Biochemist: Which surface does this 64-residue minibinder cover on its target, a DUF2283 domain-containing protein from Bacillus?

The target is: MNIFISFDAEADMGYIALTERRAGSVSATDDIGDTALSADFDRHQRIIGVEFPGDEAPEIARLGTLTGRKYKLEPAYLNGTHVRRFRPTAQEAVKTLCVNGVQFYFADHDGRHFIGFDVMERAKKSE

The starting binder is: SSEKALREREAVRELAEEIVKLPPEEQIKLFEEALKSPIEDAEAFAPLRAYWAKARYLYRKEKR

Predicted complex (target, then binder):
Amino acid sequence: MNIFISFDAEADMGYIALTERRAGSVSATDDIGDTALSADFDRHQRIIGVEFPGDEAPEIARLGTLTGRKYKLEPAYLNGTHVRRFRPTAQEAVKTLCVNGVQFYFADHDGRHFIGFDVMERAKKSE
Amino acid sequence: SSEKALREREAVRELAEEIVKLPPEEQIKLFEEALKSPIEDAEAFAPLRAYWAKARYLYRKEKR
């Protein structure tokens, strides 16, 4: 599974595309809990993109380019479940939040310092 | 054409420079309106989405 990370330095806003879906696939955009993140959802409520402010997630922001840079998610285990992991730093997560099969990791208790995520693997294929 | 694409990119930049001076709630409304424009160039459109996302983030931060 591949993701694409873009970062617009003038706006100080980044985006992680979880799919290569074309523009217009977004059915809704909403906040991820009380964290610094927002997500784009498709018509089946799957997360297809994540918006992050650069000053809240600097380690991830520097991995993005204006047009987007591709990263491959690593296979991993989380409590006996297969996941696809993006954890580019060794920072320990002190807060986690799982939304629609994506577990987000934060280095602070308030969910501001975004440091990575896991995508839960399921037997059912995504559309 | 590439000249039209460059004009769209410059127009977006100039628009954003004015909008970012406003309170976040007003920025959201103006960027949402700009996103309805028939912008053909993807590299002109992408910055508008970024500024809209930033305005929404700033608004949430103020409400905390």
């Amino acid at each position: 599974m591949n993701i694409f990370i873009s970062f617009d330095a003038e706006a100080d806003m980044g985006y992680i595309a979880l799919t290569e879906r074309r523009a217009g696939s977004v059915s809704a955009t909403d906040d991820i809990g009380d964290t610094a993140l927002s997500a784009d959802f498709d018509r089946h409520q799957r997360i297809i993109g994540v918006e992050f402010p650069g000053d809240e997630a600097p380690e991830i922001a520097r991995l993005g380019t204006l047009t987007g840079r591709k990263y491959k998610l690593e296979p991993a285990y989380l409590n006996g479940t297969h996941v696809r992991r993006f954890r580019p730093t060794a920072q320990e997560a002190v807060k986690t939040l799982c939304v629609n099969g994506v577990q987000f990791y934060f280095a602070d208790h308030d969910g501001r310092h975004f440091i990575g995520f896991d995508v839960m693997e399921r037997a059912k294929k995504s559309e | 054409s590439s000249e039209k694409a460059l004009r769209e990119r410059e127009a977006v930049r100039e628009l954003a420079e004015e909008i970012v001076k406003l309170p976040p709630e007003e920025q959201i409304k103006l960027f949402e309106e700009a996103l309805k424009s028939p912008i053909e160039d993807a590299e002109a459109f992408a910055p508008l989405r970024a500024y809209w996302a930033k305005a929404r983030y700033l608004y949430r931060k103020e409400k905390r």

Structural biologist: It lies across a set of strands and their adjoining loops, mainly using its third helix. That surface is rich in acidic residues, including Asp12, Asp31 and Glu51, with nonpolar spots at Met13, Ala36 and Pro53. All the structures and binding effects we discuss are computed rather than measured.

Biochemist: Each round makes a mutation in the best design so far, the parent. Is binding impaired by Y57V?

Structural biologist: Yes, it's predicted to be severely impaired. Tyr57, on the binder's third helix, rests against the target's Ala36, Pro53 and Glu56, and hydrogen-bonds to that glutamate. With valine, no reliable bound arrangement emerges. I infer that a short, branched side chain can't replace the ring's broad surface or its hydroxyl.

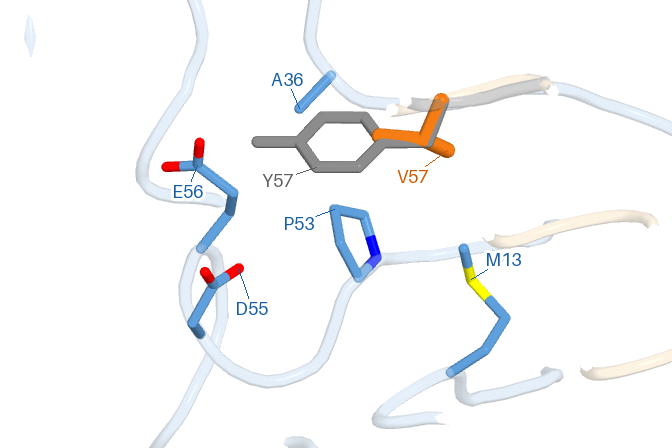
Y57V is laid onto the parent's pose near target Ala36, Pro53 and Glu56, with the old side chain gray, the new one orange and target residues blue. These views use one predicted model apiece and draw its polar contacts as dashes; the discussion ignores those that don't recur across predictions.

Biochemist: What happens to binding if we go with Y57L?

Structural biologist: Predicted binding gets much weaker, and again the binder can't be placed with confidence. Leucine is longer than valine and suits a helix better, but that apparently doesn't make up for the tyrosine's packing and hydrogen bond.

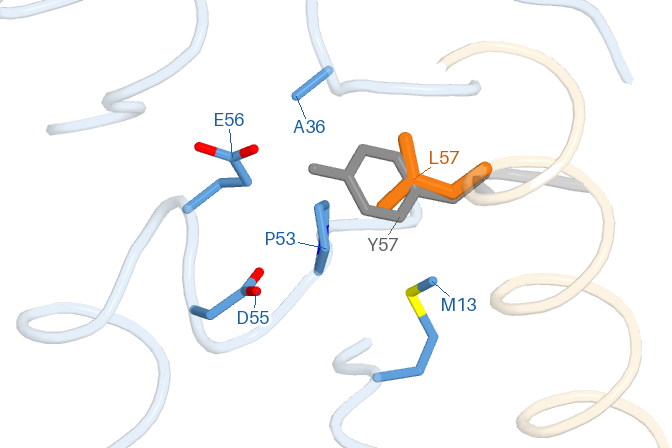
Y57L is overlaid on the parent's pose beside target Ala36, Pro53 and Glu56.

Biochemist: If you tried F45E in the binder, what outcome for binding would you anticipate?

Structural biologist: A predicted improvement. Phe45, earlier in the same helix, has no steady contact with the target, whereas glutamate grazes the target's loop residue Ala23. Elsewhere, binder Tyr57 gains a hydrogen bond to target Asp55. A polar side chain may suit this edge of the interface better, though so light a contact explains little. F45E is carried forward.

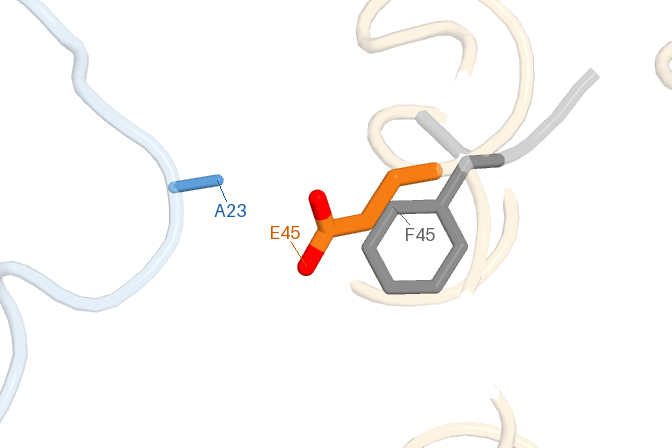
F45E is shown with target Ala23.

Biochemist: Tell me what A46D does to affinity for the target.

Structural biologist: It sharply lowers the predicted affinity. Ala46, on the third helix, just brushes the target's Arg21, and the aspartate variant has no dependable placement. An acid near an arginine sounds attractive, but there may be too little room for a larger, charged group.

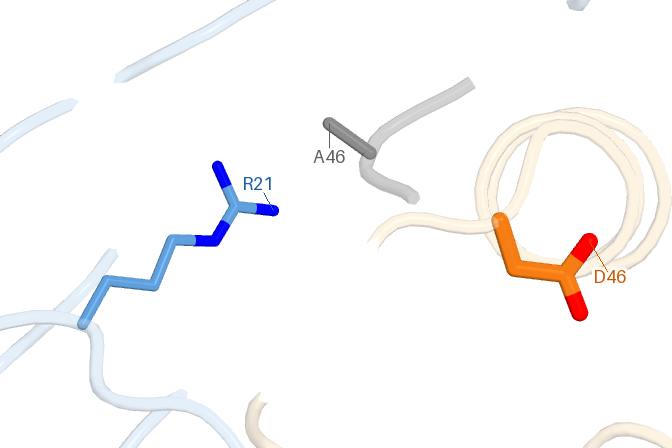
A46D is laid onto the parent's pose next to target Arg21.

Biochemist: Is R60K likely to make the binder stickier toward the target?

Structural biologist: Yes, it's expected to be far stickier. Arg60, late in the third helix, lies against the target's Asp31 and Ala36, forming a salt bridge with Asp31 and a hydrogen bond to the backbone of Thr35. Lysine keeps only the salt bridge. Meanwhile, binder Glu45 settles against target Ala23 and hydrogen-bonds to the backbone of Gly24, and binder Arg49 meets target Val26. Perhaps the slimmer cation lets the whole helix seat better. R60K joins the parent.

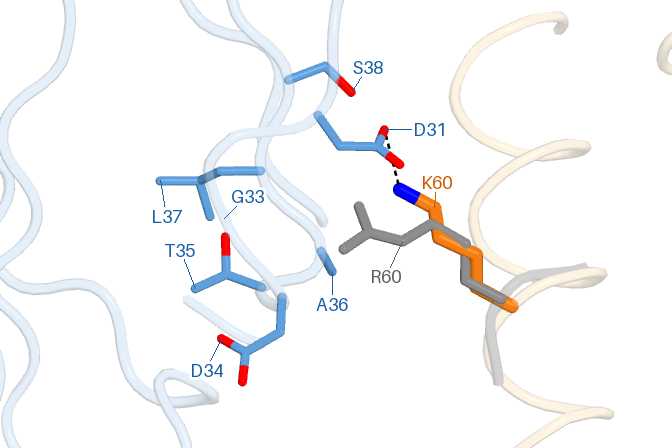
R60K is shown with target Asp31, Thr35, Ala36 and their neighbors.

Biochemist: Is binding impaired by Y57M?

Structural biologist: Yes, heavily, in the prediction. The parent's Tyr57 contacts the target's Ala36, Pro53, Asp55 and Glu56, hydrogen-bonding to the acids. Methionine lies against target Met13 and Pro53 but makes none of those bonds. Binder Ala50 also loses its contact with target Asp8, and binder Tyr51 its hydrogen bond to target Glu10. Nonpolar packing alone seems insufficient here.

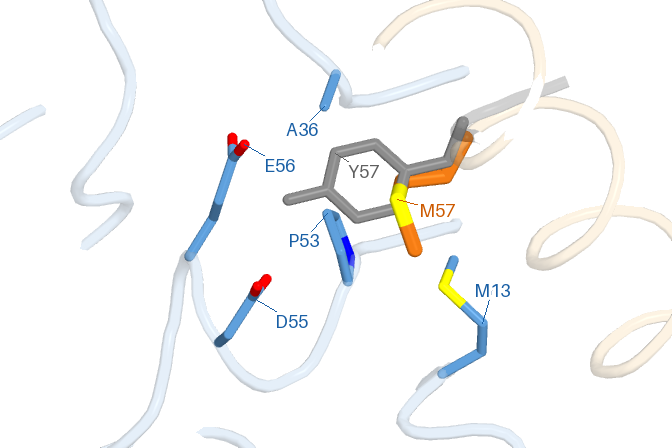
Y57M is shown among target Met13, Ala36, Pro53, Asp55 and Glu56.

Biochemist: What happens to binding if we go with Y57K?

Structural biologist: Modelled binding gets far weaker, with no trustworthy structure for the complex. Lysine could in principle pair with the target's Asp55 or Glu56, but charge apparently can't substitute for a rigid ring that packs while holding a hydroxyl in place.

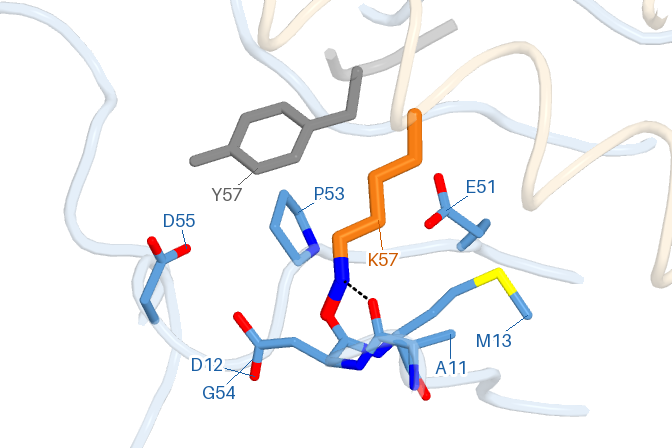
Y57K is shown with target residues including Asp12, Met13, Pro53 and Asp55.

Biochemist: If you tried A53Y, what outcome would you anticipate?

Structural biologist: A steep decline in computed binding. Ala53, midway along the third helix, sits against the target's Met13 and Glu51. Tyrosine reaches target Tyr15, Thr29, Ser38 and Glu51 and hydrogen-bonds to Asp40, but the Met13 contact goes, as does binder Arg56's salt bridge to target Glu51. Its bulk probably disrupts more than its new contacts repay.

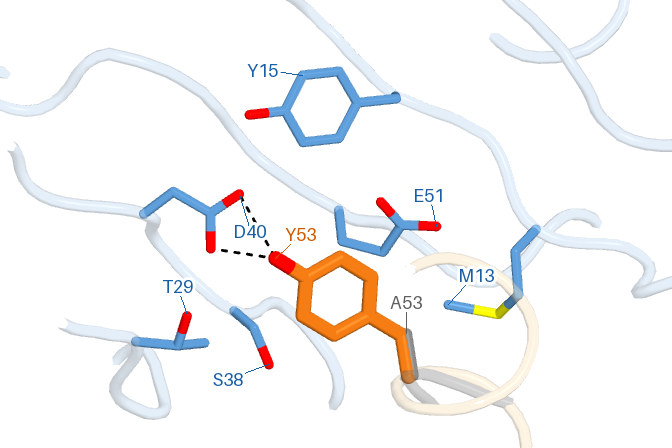
A53Y is shown with target Met13, Tyr15, Thr29, Ser38, Asp40 and Glu51.

Biochemist: Tell me what R56T does to affinity.

Structural biologist: It's predicted to lower it greatly. From the third helix, Arg56 forms salt bridges with the target's Asp31 and Glu51 and a hydrogen bond to Ser38. The threonine variant finds no convincing position on the target. Presumably a short, neutral side chain can't span those acidic strand residues.

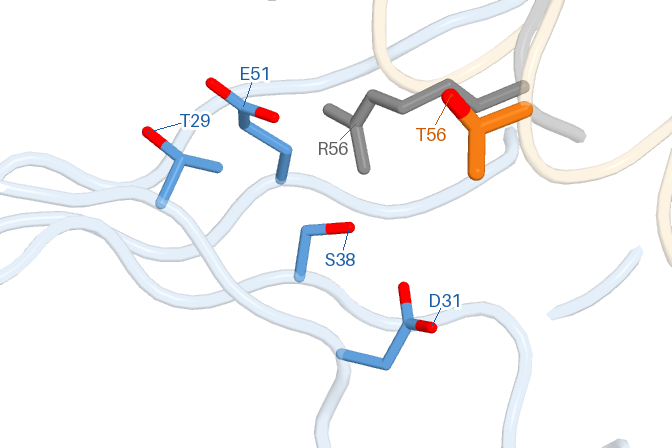
R56T is shown with target Thr29, Asp31, Ser38 and Glu51.

Biochemist: Is E45T likely to make the binder stickier?

Structural biologist: No, it's predicted to be less sticky. Glu45 touches the target's Ala23 and hydrogen-bonds to the Gly24 backbone, while threonine makes no lasting contact, probably for lack of reach. Binder Arg49 also leaves target Val26. Binder Lys60 gains packing against target Asp31 and a hydrogen bond to the Ala36 backbone, but that doesn't appear to compensate.

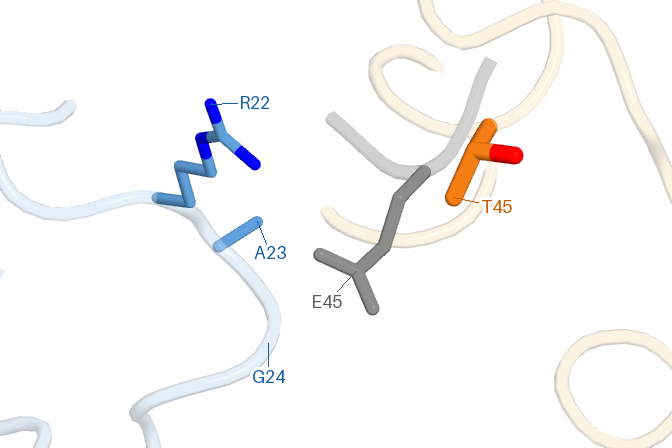
E45T is shown beside target Arg22, Ala23 and Gly24.

Biochemist: Is binding impaired by K60E?

Structural biologist: Yes, the computed loss is large, and the binder's placement becomes uncertain. Lys60 pairs with the target's Asp31, so reversing its charge likely turns an attraction into a repulsion.

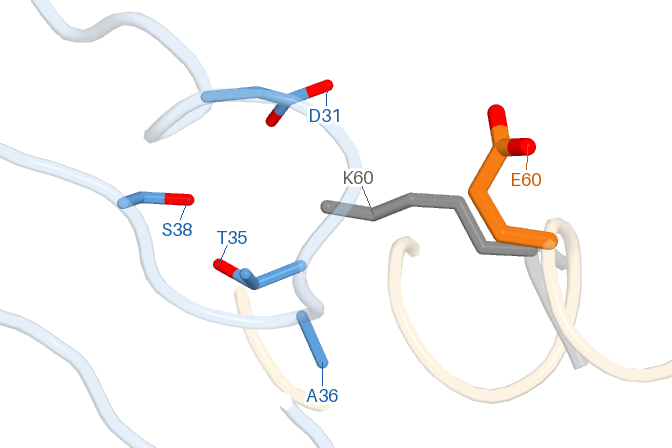
K60E is overlaid on the parent's pose near target Asp31, Thr35, Ala36 and Ser38.

Biochemist: What happens to binding if we go with K54G?

Structural biologist: It's expected to get much weaker. In the parent, Lys54 on the third helix lies against the target's Ala11 and Met13 and hydrogen-bonds to the Ala11 backbone. Glycine hardly reaches either residue, and the binder docks differently. Losing the side chain may remove an anchor, and glycine may also loosen the helix.

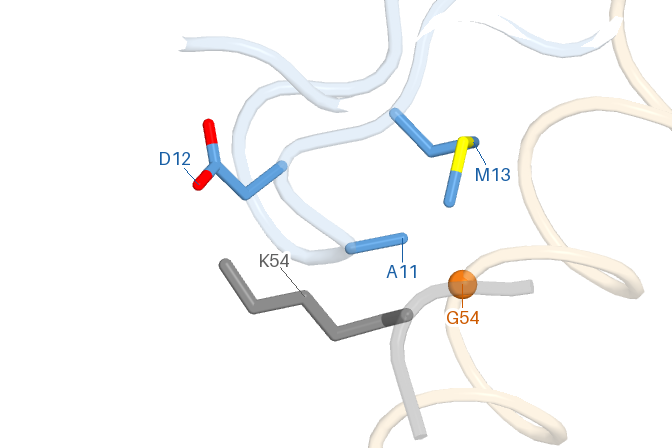
K54G is shown with target Ala11, Asp12 and Met13.

Biochemist: If you tried E45W, what would you anticipate for binding?

Structural biologist: A large predicted decline. Tryptophan still contacts the target's Ala23 but lacks the hydrogen bond to Gly24. Binder Arg49 trades its contact with target Val26 for salt bridges to Asp40 and Glu51. Taken with phenylalanine and threonine, this suggests that the loop favors a long, flexible hydrogen-bond acceptor.

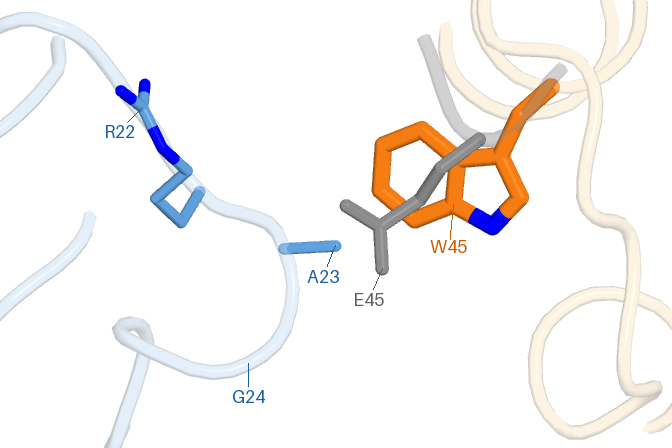
E45W is shown beside target Arg22, Ala23 and Gly24.

Biochemist: Tell me what P47I does to affinity for the target.

Structural biologist: It raises the predicted affinity. Proline and isoleucine both only skim the target's Asp8, so the local contact doesn't explain it. Replacing a proline may relax the third helix and adjust how the binder sits. Arg13, on the binder's first helix, now forms a salt bridge with target Asp8 and contacts Glu10.

There are apparent costs: binder Glu17 approaches the like-charged target Glu10, binder Tyr51 loses its hydrogen bond to that residue, and binder Lys54 lets go of target Ala11. Even so, P47I is carried forward.

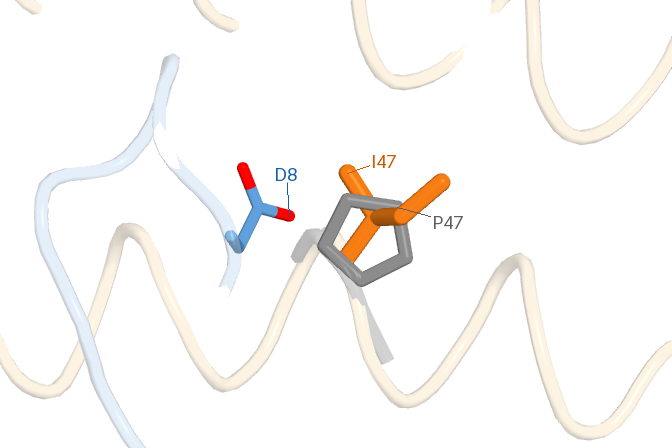
P47I is shown with target Asp8.

Biochemist: Is A53N likely to make the binder stickier?

Structural biologist: No, predicted binding is about the same. Asparagine gives up alanine's contact with target Met13, stays against Glu51, and hydrogen-bonds to Ser38 and Glu51. Those bonds may just repay the cost of taking an amide out of water. The parent keeps alanine.

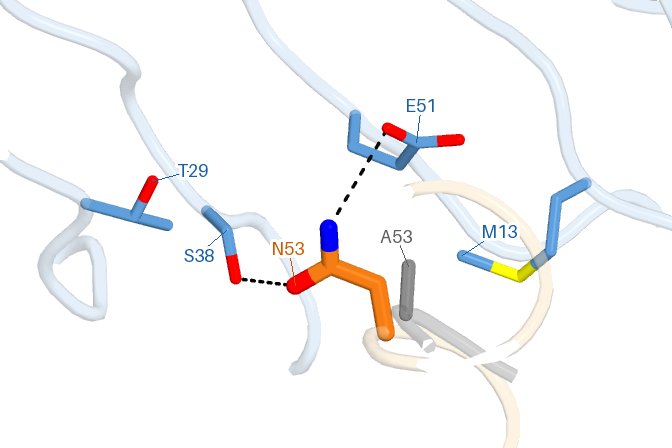
A53N is shown with target Met13, Thr29, Ser38 and Glu51.

Biochemist: Is binding impaired by A53G?

Structural biologist: No, it's roughly preserved in the prediction. Glycine makes only glancing contact with the target's Met13 and Glu51, so alanine's packing there seems to contribute little. Avoiding bulk probably matters more, and the parent stays as it is.

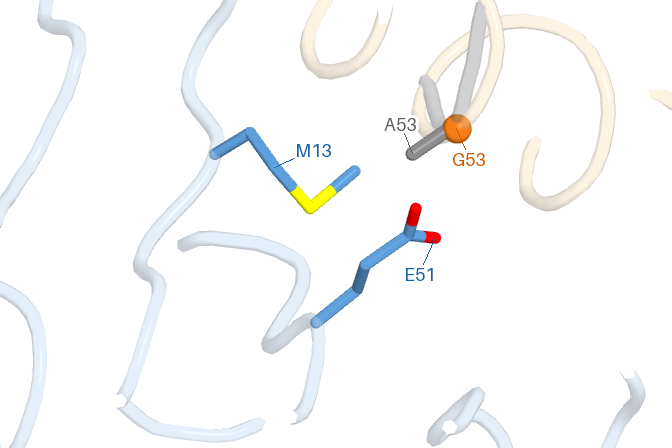
A53G is shown with target Met13 and Glu51.

Biochemist: What happens to binding if we go with A42D?

Structural biologist: Computed binding gets far weaker. Ala42, early in the third helix, nestles against the target's Arg22 and Ala23, whereas aspartate holds no steady contact. Elsewhere, binder Glu43 and Ile47 meet target Thr67 and Leu66, respectively, and target Glu10 pairs with binder Arg13 and is no longer near binder Glu17. Those changes look helpful, so I suspect that losing the close fit against the loop outweighs them.

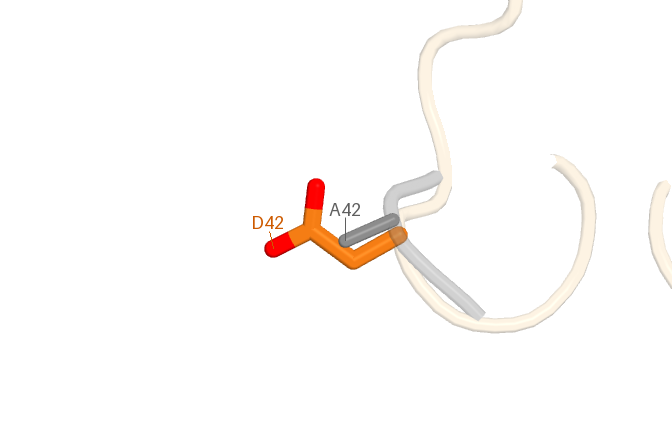
A42D is shown with the parent laid onto the variant's pose and no target residue close enough to draw.

Biochemist: Which design comes out best overall?

Structural biologist: The one carrying F45E, R60K and P47I. Its predicted binding is far better than the starting binder's, and its interface is modelled with confidence.

Its sequence is: SSEKALREREAVRELAEEIVKLPPEEQIKLFEEALKSPIEDAEAEAILRAYWAKARYLYKKEKR

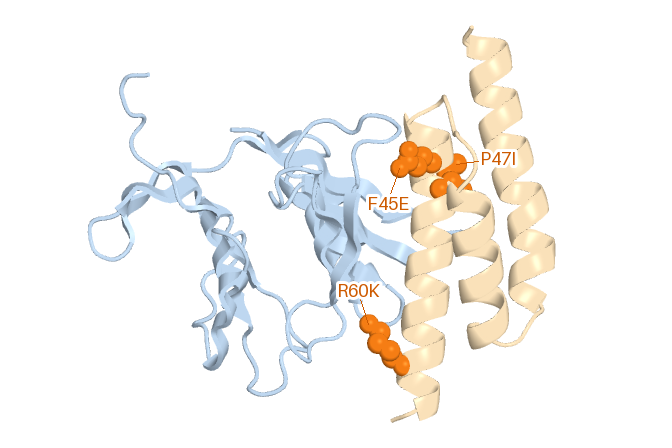
The whole complex shows the target in pale blue and the binder in pale orange, with the F45E, R60K and P47I side chains as orange spheres.

Biochemist: So what does this target want from a binder?

Structural biologist: The predictions favor a helix that presents tyrosine at binder position 57, combining ring packing near the target's Ala36 and Pro53 with hydrogen bonding to a nearby acid. Around it they favor long, positive side chains: Lys60, in preference to arginine, for target Asp31, and Lys54 near target Asp12. Arg56 looks worth keeping too, although its earlier salt bridges aren't evident in the final model.

Toward the target's loop from Arg21 to Gly24, they favor alanine at binder positions 42 and 46, and glutamate at 45 to reach the backbone. Isoleucine is preferred over proline at 47, while 53 accepts alanine, glycine or asparagine.

They disfavor acids at 42, 46 and 60, aromatic bulk at 45 and 53, shortening the side chains at 45, 54 and 56, and exchanging Tyr57 for an aliphatic residue or lysine. New contacts alone are a poor guide, since several variants gain them and still lose predicted affinity.